# Fitting a nanobody to the helical surface of NusB

This site on the transcription antitermination protein NusB, from Rhodobacterales, poses a problem of mixed chemistry. Its helices display hydrophobic side chains among amides, acids and bases, so a binder must cover oily surface without depriving polar groups of partners. Every structure and outcome here is a computed prediction, untested by experiment.

Target sequence: MIKKNIHAEKNVSKAVSRLYTVQALFQMESDNITLEQVLSEFTNYRDKENHKLNNFVKADLALFRQILRKTIEKQSSIDQSIEGLLKEGWPIERIDPILRSIFRAACSELLLGTPPKVVINEYLDIAKAFFPAGKQCQLANGVLDALAKNIMVKENS

Starting nanobody: QVQLQESGGGLVQPGGSLRLSCAASGRGINIYIASWFRQAPGKEREFVAVANWNSGSTFYADSVQGRFTVSRDDAKNTVYLQMNSLKPEDTAVYYCAIIAAVDGTFDLDYWGQGTQVTVSS

Co-folded model of the target and the binder:
């Protein structure tokens, strides 16, 4: 399946994978489930549904797995980076849990080497979907911009 | 629960125009990505167009670039596909697909049932 429009389909697939990563991180935290469980749920459920009615917009499962695994692998350093960008004395536990998941996924994708401008734009779009008129989107813009500018600590694991 | 309602398909002569609509309804829906696909008889489903809802960025299949335009109406949660200079090879069932945030649910992708477009003299 090689089409001249593969670029456009890949962009949609990556946007889906990022949104699913945010949802997966949120679910892991709120429902206290393991990485293996959430990976199984997203990959197996989507494969079965894609055969019949919902086979149009496939997630890039490789990207989804990469971001999710990176987040778990580097959880402590990722959370420290995010907390350093919040107001003084504001613990990461105090922000909206969906917003926390967005920041964790974005930071992980930066560590994976995705260009900072792409990370800012894509994860801000996710924040706008969850908080279209909320102050949370203003916070997300500031934190994502700062994460991208402070990418001076790139970790090649 | 999110429901997608497609409309605007029909029979049209070559060189003609049609405007497809895809209205998304449901409590607390915020569209993230809206896309159009099509499937001609005996062919695999193919990508037509995509729009990132908030950024407004669009991408088109090469076969429709310059002839088709995706647009949206935020107030109506509606995605449009304006199809100009239609050709017989545009004959297909056109599907709308969206990815949306809905009250914190896992079920993020939704499909329409499709609308038939037939380009024939």
């Amino acid at each position: 399946m090689i089409k001249k429009n593969i670029h456009a389909e890949k962009n949609v697939s990556k946007a889906v994978s990022r949104l699913y990563t945010v949802q997966a991180l949120f679910q892991m935290e709120s429902d206290n489930i393991t990485l293996e469980q959430v990976l199984s749920e997203f990959t197996n459920y989507r494969d079965k549904e894609n055969h019949k009615l919902n086979n149009f917009v496939k997630a890039d499962l490789a990207l989804f797995r990469q971001i999710l695994r990176k987040t778990i692998e580097k959880q402590s350093s990722i959370d420290q980076s995010i907390e350093g960008l919040l107001k003084e004395g504001w613990p990461i536990e105090r922000i909206d849990p969906i917003l926390r998941s967005i920041f964790r996924a974005a930071c992980s994708e930066l560590l994976l080497g995705t260009p900072p401008k792409v990370v800012i734009n894509e994860y801000l779009d996710i924040a706008k979907a969850f908080f279209p008129a909320g102050k949370q989107c203003q916070l997300a813009n500031g934190v994502l911009d700062a994460l991208a500018k402070n990418i001076m600590v790139k970790e090649n694991s | 629960q999110v429901q997608l309602q497609e409309s605007g398909g029909g029979l049209v002569q070559p060189g003609g125009s049609l405007r497809l609509s895809c209205a998304a309804s449901g409590r607390g829906i915020n569209i993230y990505i809206a896309s159009w696909f099509r499937q001609a008889p005996g062919k695999e489903r193919e990508f037509v167009a995509v729009a990132n809802w908030n950024s407004g960025s669009t991408f088109y299949a090469d076969s429709v670039q310059g002839r088709f335009t995706v647009s949206r109406d935020d107030a109506k949660n509606t995605v449009y596909l304006q199809m100009n200079s239609l050709k017989p090879e545009d004959t297909a069932v056109y599907y709308c697909a969206i990815i949306a945030a809905v009250d914190g649910t896992f079920d993020l992708d939704y499909w329409g049932q499709g609308t038939q477009v037939t380009v024939s003299s």

Numbering runs sequentially along each chain rather than by an antibody scheme, and residues belong to the binder unless assigned to the target. Each variant is built from, and compared with, the best design so far, called the parent sequence.

## L108V

Problem: L108 in CDR3 rests against target L19, Y20 and Q23. Gain, loss or no change from L108V?

Solution: A predicted loss, with no reliable bound arrangement, so leucine stays. Valine branches right beside the backbone, which may restrict the shapes this loop can take.

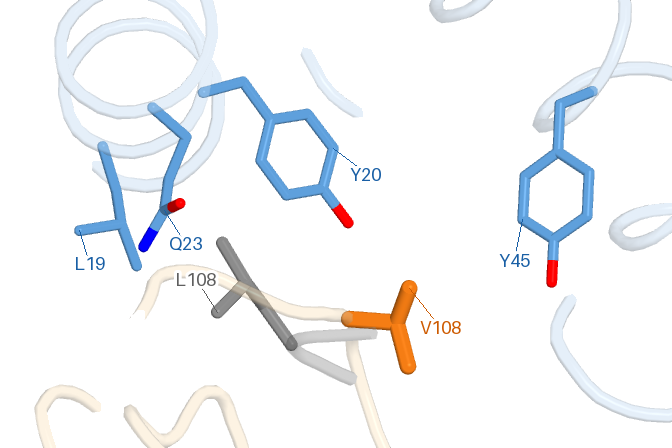
L108V is overlaid on the parent pose near target L19, Y20 and Q23, with the old side chain gray, the new one orange and target residues blue. Here and below, any dashes link polar atoms that lie close in one sampled model; the text goes by what most predictions agree on, which may be fewer bonds.

## V50D

Problem: V50 in CDR2 touches target V12. Does V50D raise, lower or preserve binding?

Solution: It lowers predicted binding, leaves the docking uncertain and is dropped. Aspartate probably pays a price for shedding water beside a hydrophobic neighbour that cannot balance its charge.

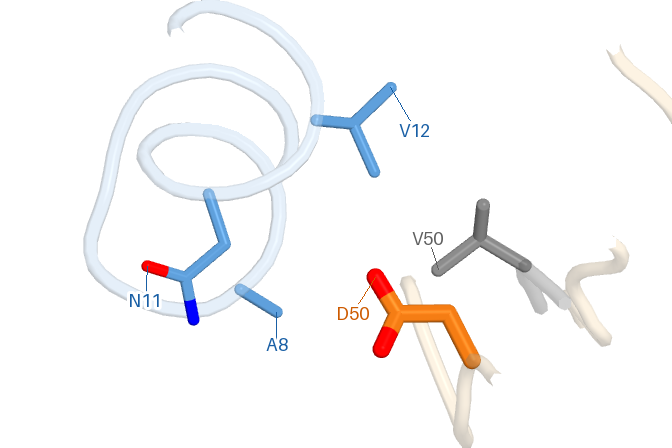
V50D is shown with target A8, N11 and V12.

## S57D

Problem: S57 in CDR2 has no consistent contact with NusB. Quick check on S57D: gain, loss or wash?

Solution: A computed gain, and S57D enters the parent sequence. D57 grazes target N11 and V12, while D109 gains contact with target K52. Such light contacts do not clearly explain the improvement.

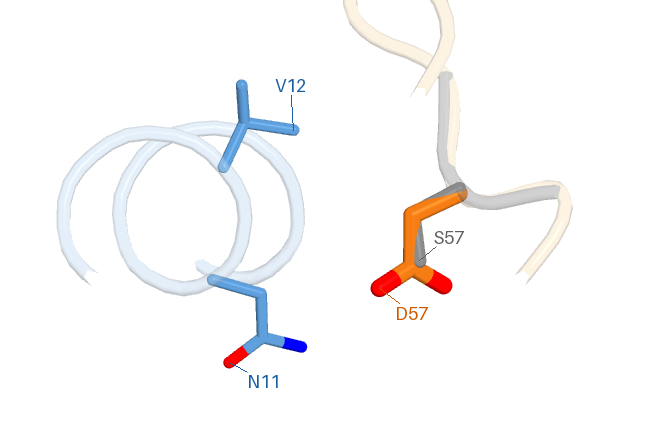
S57D appears beside target N11 and V12, with the old binder overlaid on the new pose.

## Y32V, S35N, I99R and D109Y

Problem: In CDR1, Y32 lies against target A15, L19 and I126, hydrogen-bonding to that alanine's backbone, and S35 brushes target N54. In CDR3, I99 grazes target L19 and D109 meets target K52. How do Y32V, S35N, I99R and D109Y together affect the bound state?

Solution: The modelled bound state is greatly destabilised, with no dependable geometry, and the parent sequence stands. Losing an aromatic ring or bringing arginine near hydrophobic surface could be costly, but no replacement is isolated.

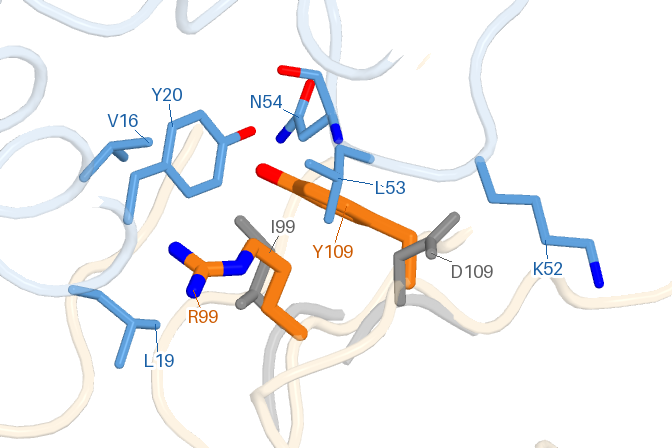
I99R and D109Y are overlaid on the parent pose near target V16, L19, Y20 and K52.

## F106N

Problem: F106 in CDR3 nestles among target V22, Q23, F26, I98 and F130, its backbone hydrogen-bonded to that glutamine. Suppose F106N is introduced. What happens to binding?

Solution: It is expected to weaken sharply, so phenylalanine stays. No convincing complex emerges. A small polar amide probably cannot cover this largely hydrophobic patch as the ring does.

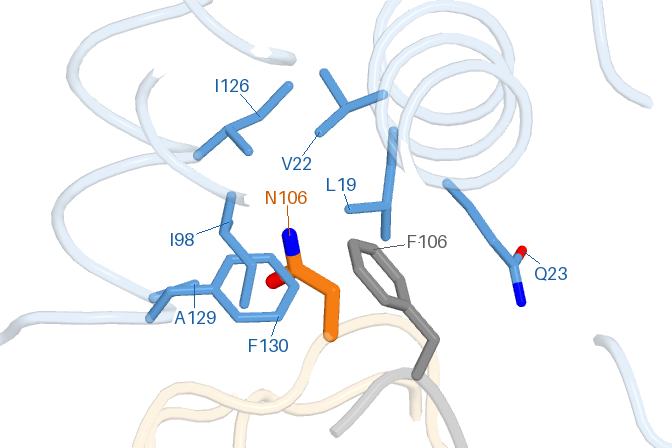
F106N is overlaid on the parent pose near target V22, Q23, I98 and F130.

## D57Q and F59M

Problem: In CDR2, D57 skims target N11 and V12, and F59 leans on target N5 and E9. Do D57Q and F59M make this a weaker binder?

Solution: Yes, weaker by prediction and without a settled orientation, so neither is kept. The cost could come from losing the negative charge, trading a flat ring for a flexible chain, or both.

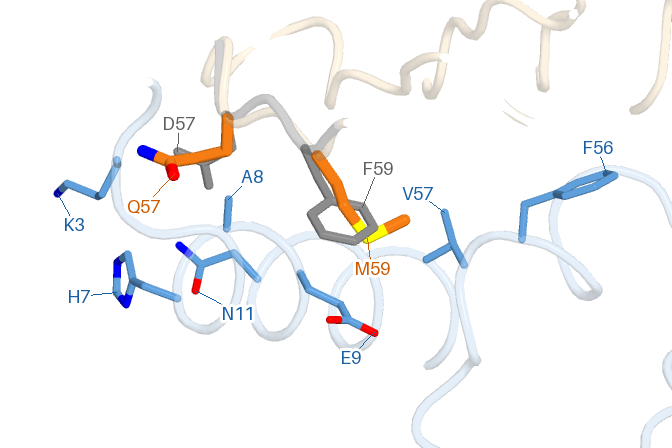
F59M and D57Q are shown with target A8, E9, N11 and F56.

## L108P

Problem: In the current parent sequence, L108 contacts target L19 and Q23. Gain, loss or no change from L108P?

Solution: A predicted loss, and the variant is set aside. Proline makes no lasting contact and the binder shifts. F106 trades target V22 for L19, V50 leaves target V57, and A101 leaves target A129. Like valine, proline may constrain the CDR3 backbone unfavourably.

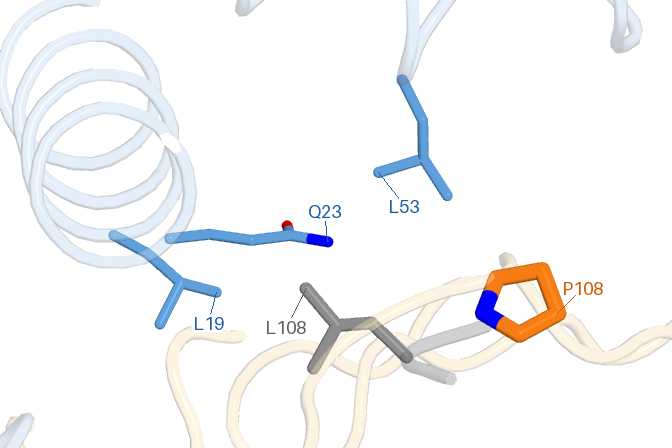
L108P is shown with target L19, Q23 and L53.

## N30F

Problem: N30 in CDR1 touches target A129 and P132 and hydrogen-bonds to that alanine's backbone. Does N30F raise, lower or preserve binding?

Solution: It lowers computed binding, with no trustworthy placement, so asparagine remains. Phenylalanine's side chain cannot supply the hydrogen bond and may be too bulky so near the target's backbone.

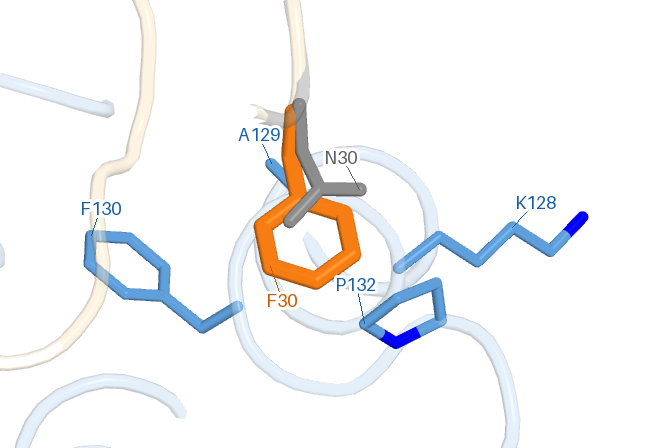
N30F is overlaid on the parent pose near target K128, A129, F130 and P132.

## L108G

Problem: L108 still sits against target L19 and Q23. Quick check on L108G: gain, loss or wash?

Solution: Roughly a wash in the prediction, so the parent sequence is unchanged. Glycine holds no steady contact and the binder moves. Y32 gains target D125, and S35 and A97 reach target F56, while I33, V50 and A101 lose target V16, V57 and A129, respectively. Leucine's bulk thus seems dispensable, suggesting that valine and proline suffer from their backbone preferences.

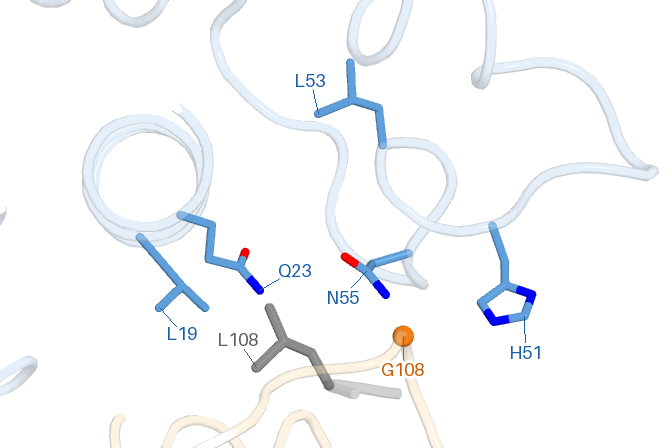
L108G is shown with target L19, Q23, H51 and L53.

## N30S and F106Q

Problem: N30 bonds to the backbone of target A129, and F106 covers the patch around target F26, I98 and F130. How would you characterise the impact of N30S with F106Q?

Solution: The bound state is predicted to be strongly destabilised, its geometry unresolved, and the pair is discarded. Glutamine may suit the oily patch as poorly as asparagine does, though N30S could also contribute.

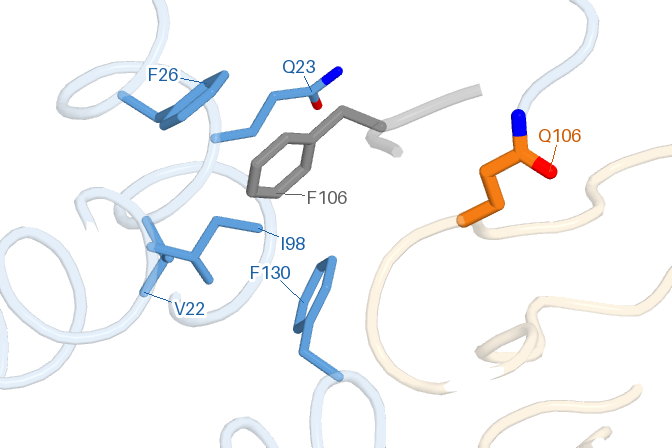
F106Q is overlaid on the parent pose near target V22, F26, I98 and F130.

## N30S and F106R

Problem: N30 again starts against target A129 and P132, and F106 in the patch around target F26. Suppose N30S and F106R are introduced. What happens to binding?

Solution: Predicted binding weakens greatly, no clear docking is found, and the parent sequence stands. In this setting, arginine probably puts a charge where hydrophobic cover is needed, but its effect cannot be separated from serine's.

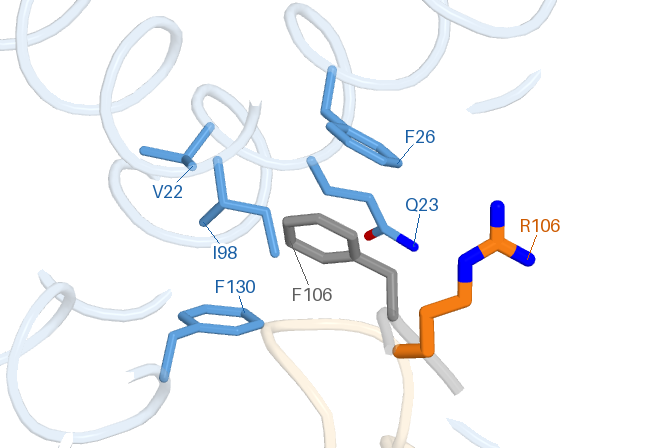
F106R is overlaid on the parent pose near target V22, F26, I98 and F130.

## D57L and F59N

Problem: D57 lightly touches target N11 and V12, while F59 rests on target N5 and E9. Might D57L with F59N make the binder weaker?

Solution: Yes, it is modelled as weaker, with uncertain placement, and is dropped. Both paired variants at these positions remove the acid and the ring, so at least one of those features probably helps.

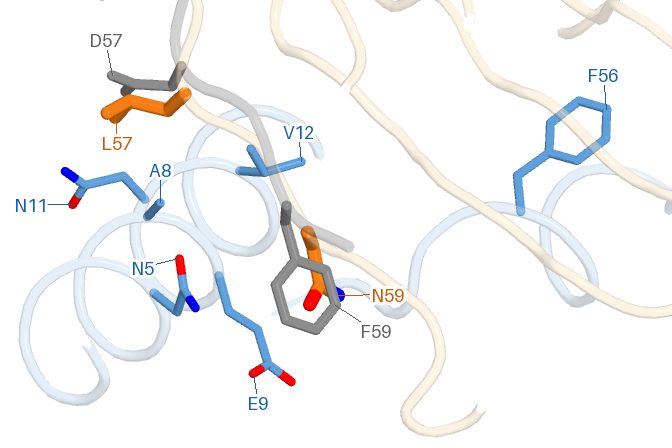
F59N and D57L are shown with target N5, E9, N11 and V12.

## Y32F and D103Y

Problem: Y32 contacts target A15, L19 and I126 and bonds to that alanine's backbone. D103 in CDR3 has no regular target partner. Gain, loss or no change from Y32F with D103Y?

Solution: A predicted gain, and both join the parent sequence. F32 keeps the hydrophobic contacts without the hydrogen bond. Y103 lies against target F26, D96 and I98 and hydrogen-bonds to that aspartate.

The binder shifts, and the backbones of V102 and T105 bond to target Q23. F106 exchanges target V22 for A24, while F37 and V50 lose target F56 and V57. Tyrosine plausibly suits an oily patch with an acidic rim, although neither replacement is tested alone.

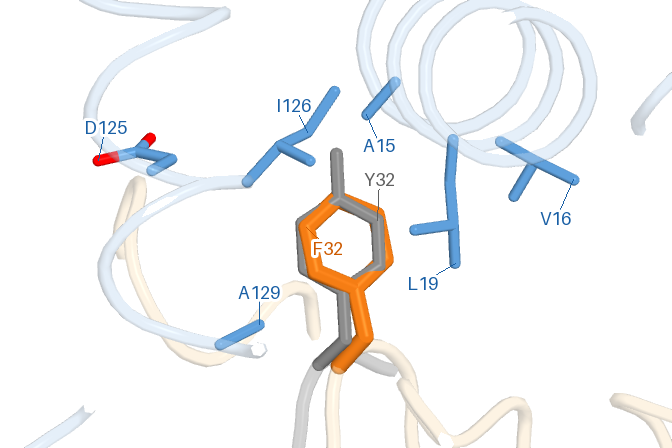
Y32F is shown with target A15, L19, D125 and I126.

## A101R

Problem: A101 in CDR3 tucks against target A129 and F130. Does A101R raise, lower or preserve binding?

Solution: It lowers modelled binding severely and yields no credible complex, so alanine stays. A snug hydrophobic spot that fits a methyl group probably cannot accommodate a long, charged chain.

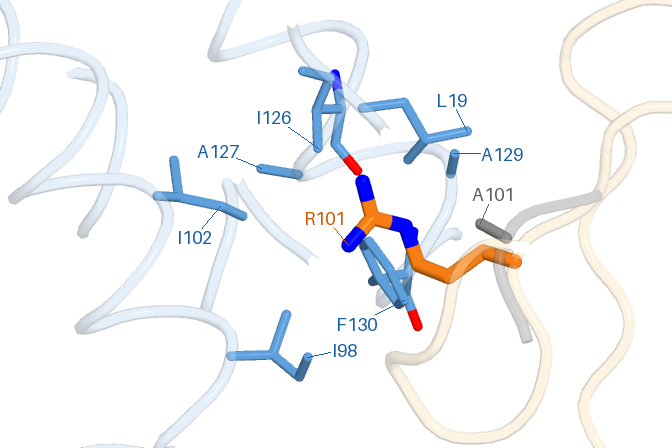
A101R is overlaid on the parent pose near target L19, I126, A129 and F130.

## F32N

Problem: F32 in CDR1 covers target A15, L19 and I126. Quick check on F32N: gain, loss or wash?

Solution: A large computed loss, with no well-defined pose, and F32 is retained. These nonpolar neighbours accept either tyrosine or phenylalanine, whereas asparagine is likely too small and polar to cover them.

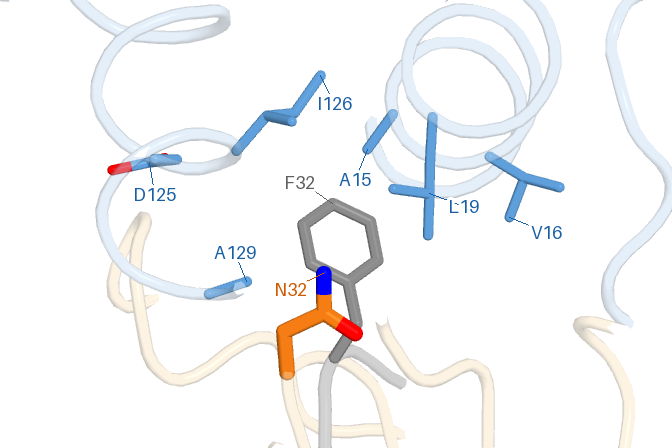
F32N is shown with target A15, L19 and I126.

## N54F

Problem: N54 in CDR2 touches target D125 and hydrogen-bonds to its backbone. How does N54F affect the bound state?

Solution: The predicted bound state is stabilised, and N54F is carried forward. F54 spreads across target D125, K128 and A129. F37 and V50 regain target F56 and V57, and Q65 hydrogen-bonds to target N5. Even charged residues offer carbon surface, and covering it may outweigh the lost bond.

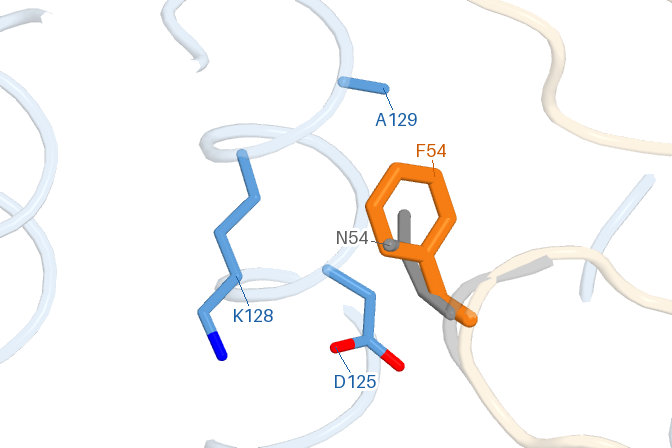
N54F is shown with target D125, K128 and A129.

## N30S

Problem: N30 now rests on target A129, still bonded to its backbone. Suppose N30S is introduced alone. What happens to binding?

Solution: It is predicted to weaken greatly, with no reliable docking, so the parent sequence holds. The shorter serine may reach the target's backbone less easily in this context, but the contacts do not establish a cause.

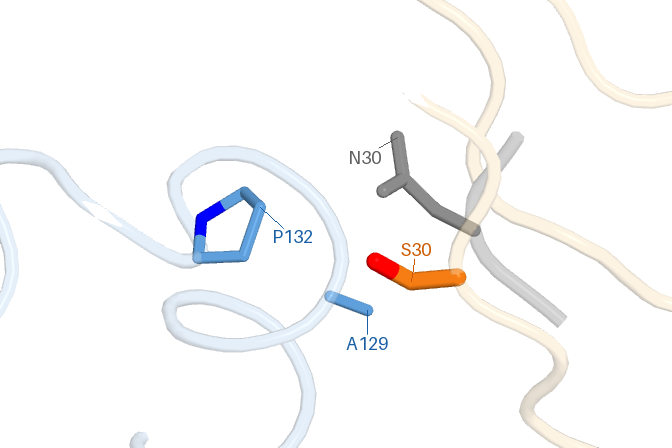
N30S is overlaid on the parent pose near target A129 and P132.

## N30S, W53L, V102R and F106R

Problem: N30 bonds to target A129, W53 in CDR2 lacks a steady contact, and the backbone of V102 bonds to target Q23. F106 now lies among target Q23, A24, Q27, V38 and E41. Do N30S, W53L, V102R and F106R make a weaker binder?

Solution: No, a stronger one by prediction, and all four are kept. R106 touches target Q27 and forms salt bridges with target D31 and E41. S30 preserves the backbone bond, R102 brushes target F130, and L53 has no consistent partner. F32 adds target D125 and A129, while the backbones of Y60 and G104 lose their bonds to target N5 and Q27.

N30S with F106R fares very badly in the earlier parent sequence. Here Y103 covers the hydrophobic patch and position 106 faces acids, which may be why arginine now fits. Still, no single replacement can take the credit, and the contacts do not explain why serine is now tolerated.

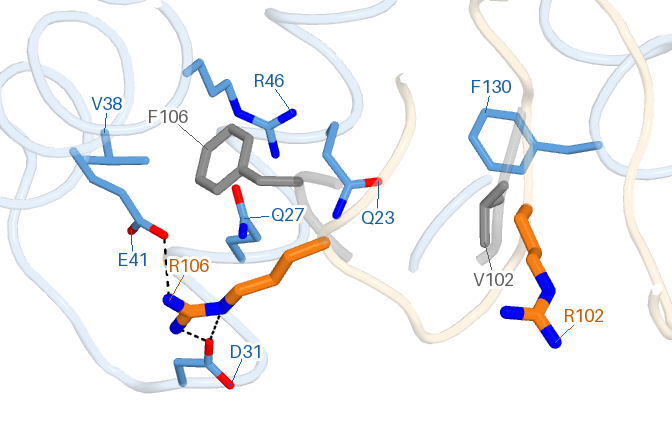
F106R and V102R are shown with target Q27, D31, E41 and F130.

## What NusB wants from a binder

The best design carries N30S, Y32F, W53L, N54F, S57D, V102R, D103Y and F106R. It is predicted to bind far better than the starting nanobody, with a confidently modelled interface.

Final sequence: QVQLQESGGGLVQPGGSLRLSCAASGRGISIFIASWFRQAPGKEREFVAVANLFSGDTFYADSVQGRFTVSRDDAKNTVYLQMNSLKPEDTAVYYCAIIAARYGTRDLDYWGQGTQVTVSS

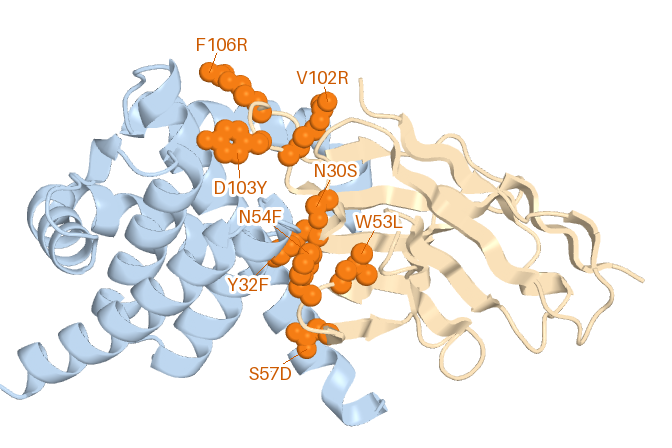
The whole final complex shows the target in pale blue, the binder in pale orange and side chains that differ from the start as orange spheres.

The predictions favour aromatic side chains across the CDRs: F32 over target A15, L19 and I126, F54 along target D125, K128 and A129, and Y103 against target F26 and I98 with a hydrogen bond to target D96. They favour a small residue at 101 and a compact hydrogen-bonding one at 30, where serine succeeds only in the final combination. D57 and F59 appear worth keeping together, and framework residues F37 and F47 add contact with target F56.

At 106, the preferred chemistry seems to follow the pose: a ring when the position faces the hydrophobic patch, with arginine an option once it can reach target D31 and E41.

The predictions disfavour aspartate at 50, asparagine at 32, phenylalanine at 30, arginine at 101, and valine or proline at 108. They also suggest keeping aromatic cover on the patch around target F26 and I98, and reconsidering a rejected replacement when its surroundings change.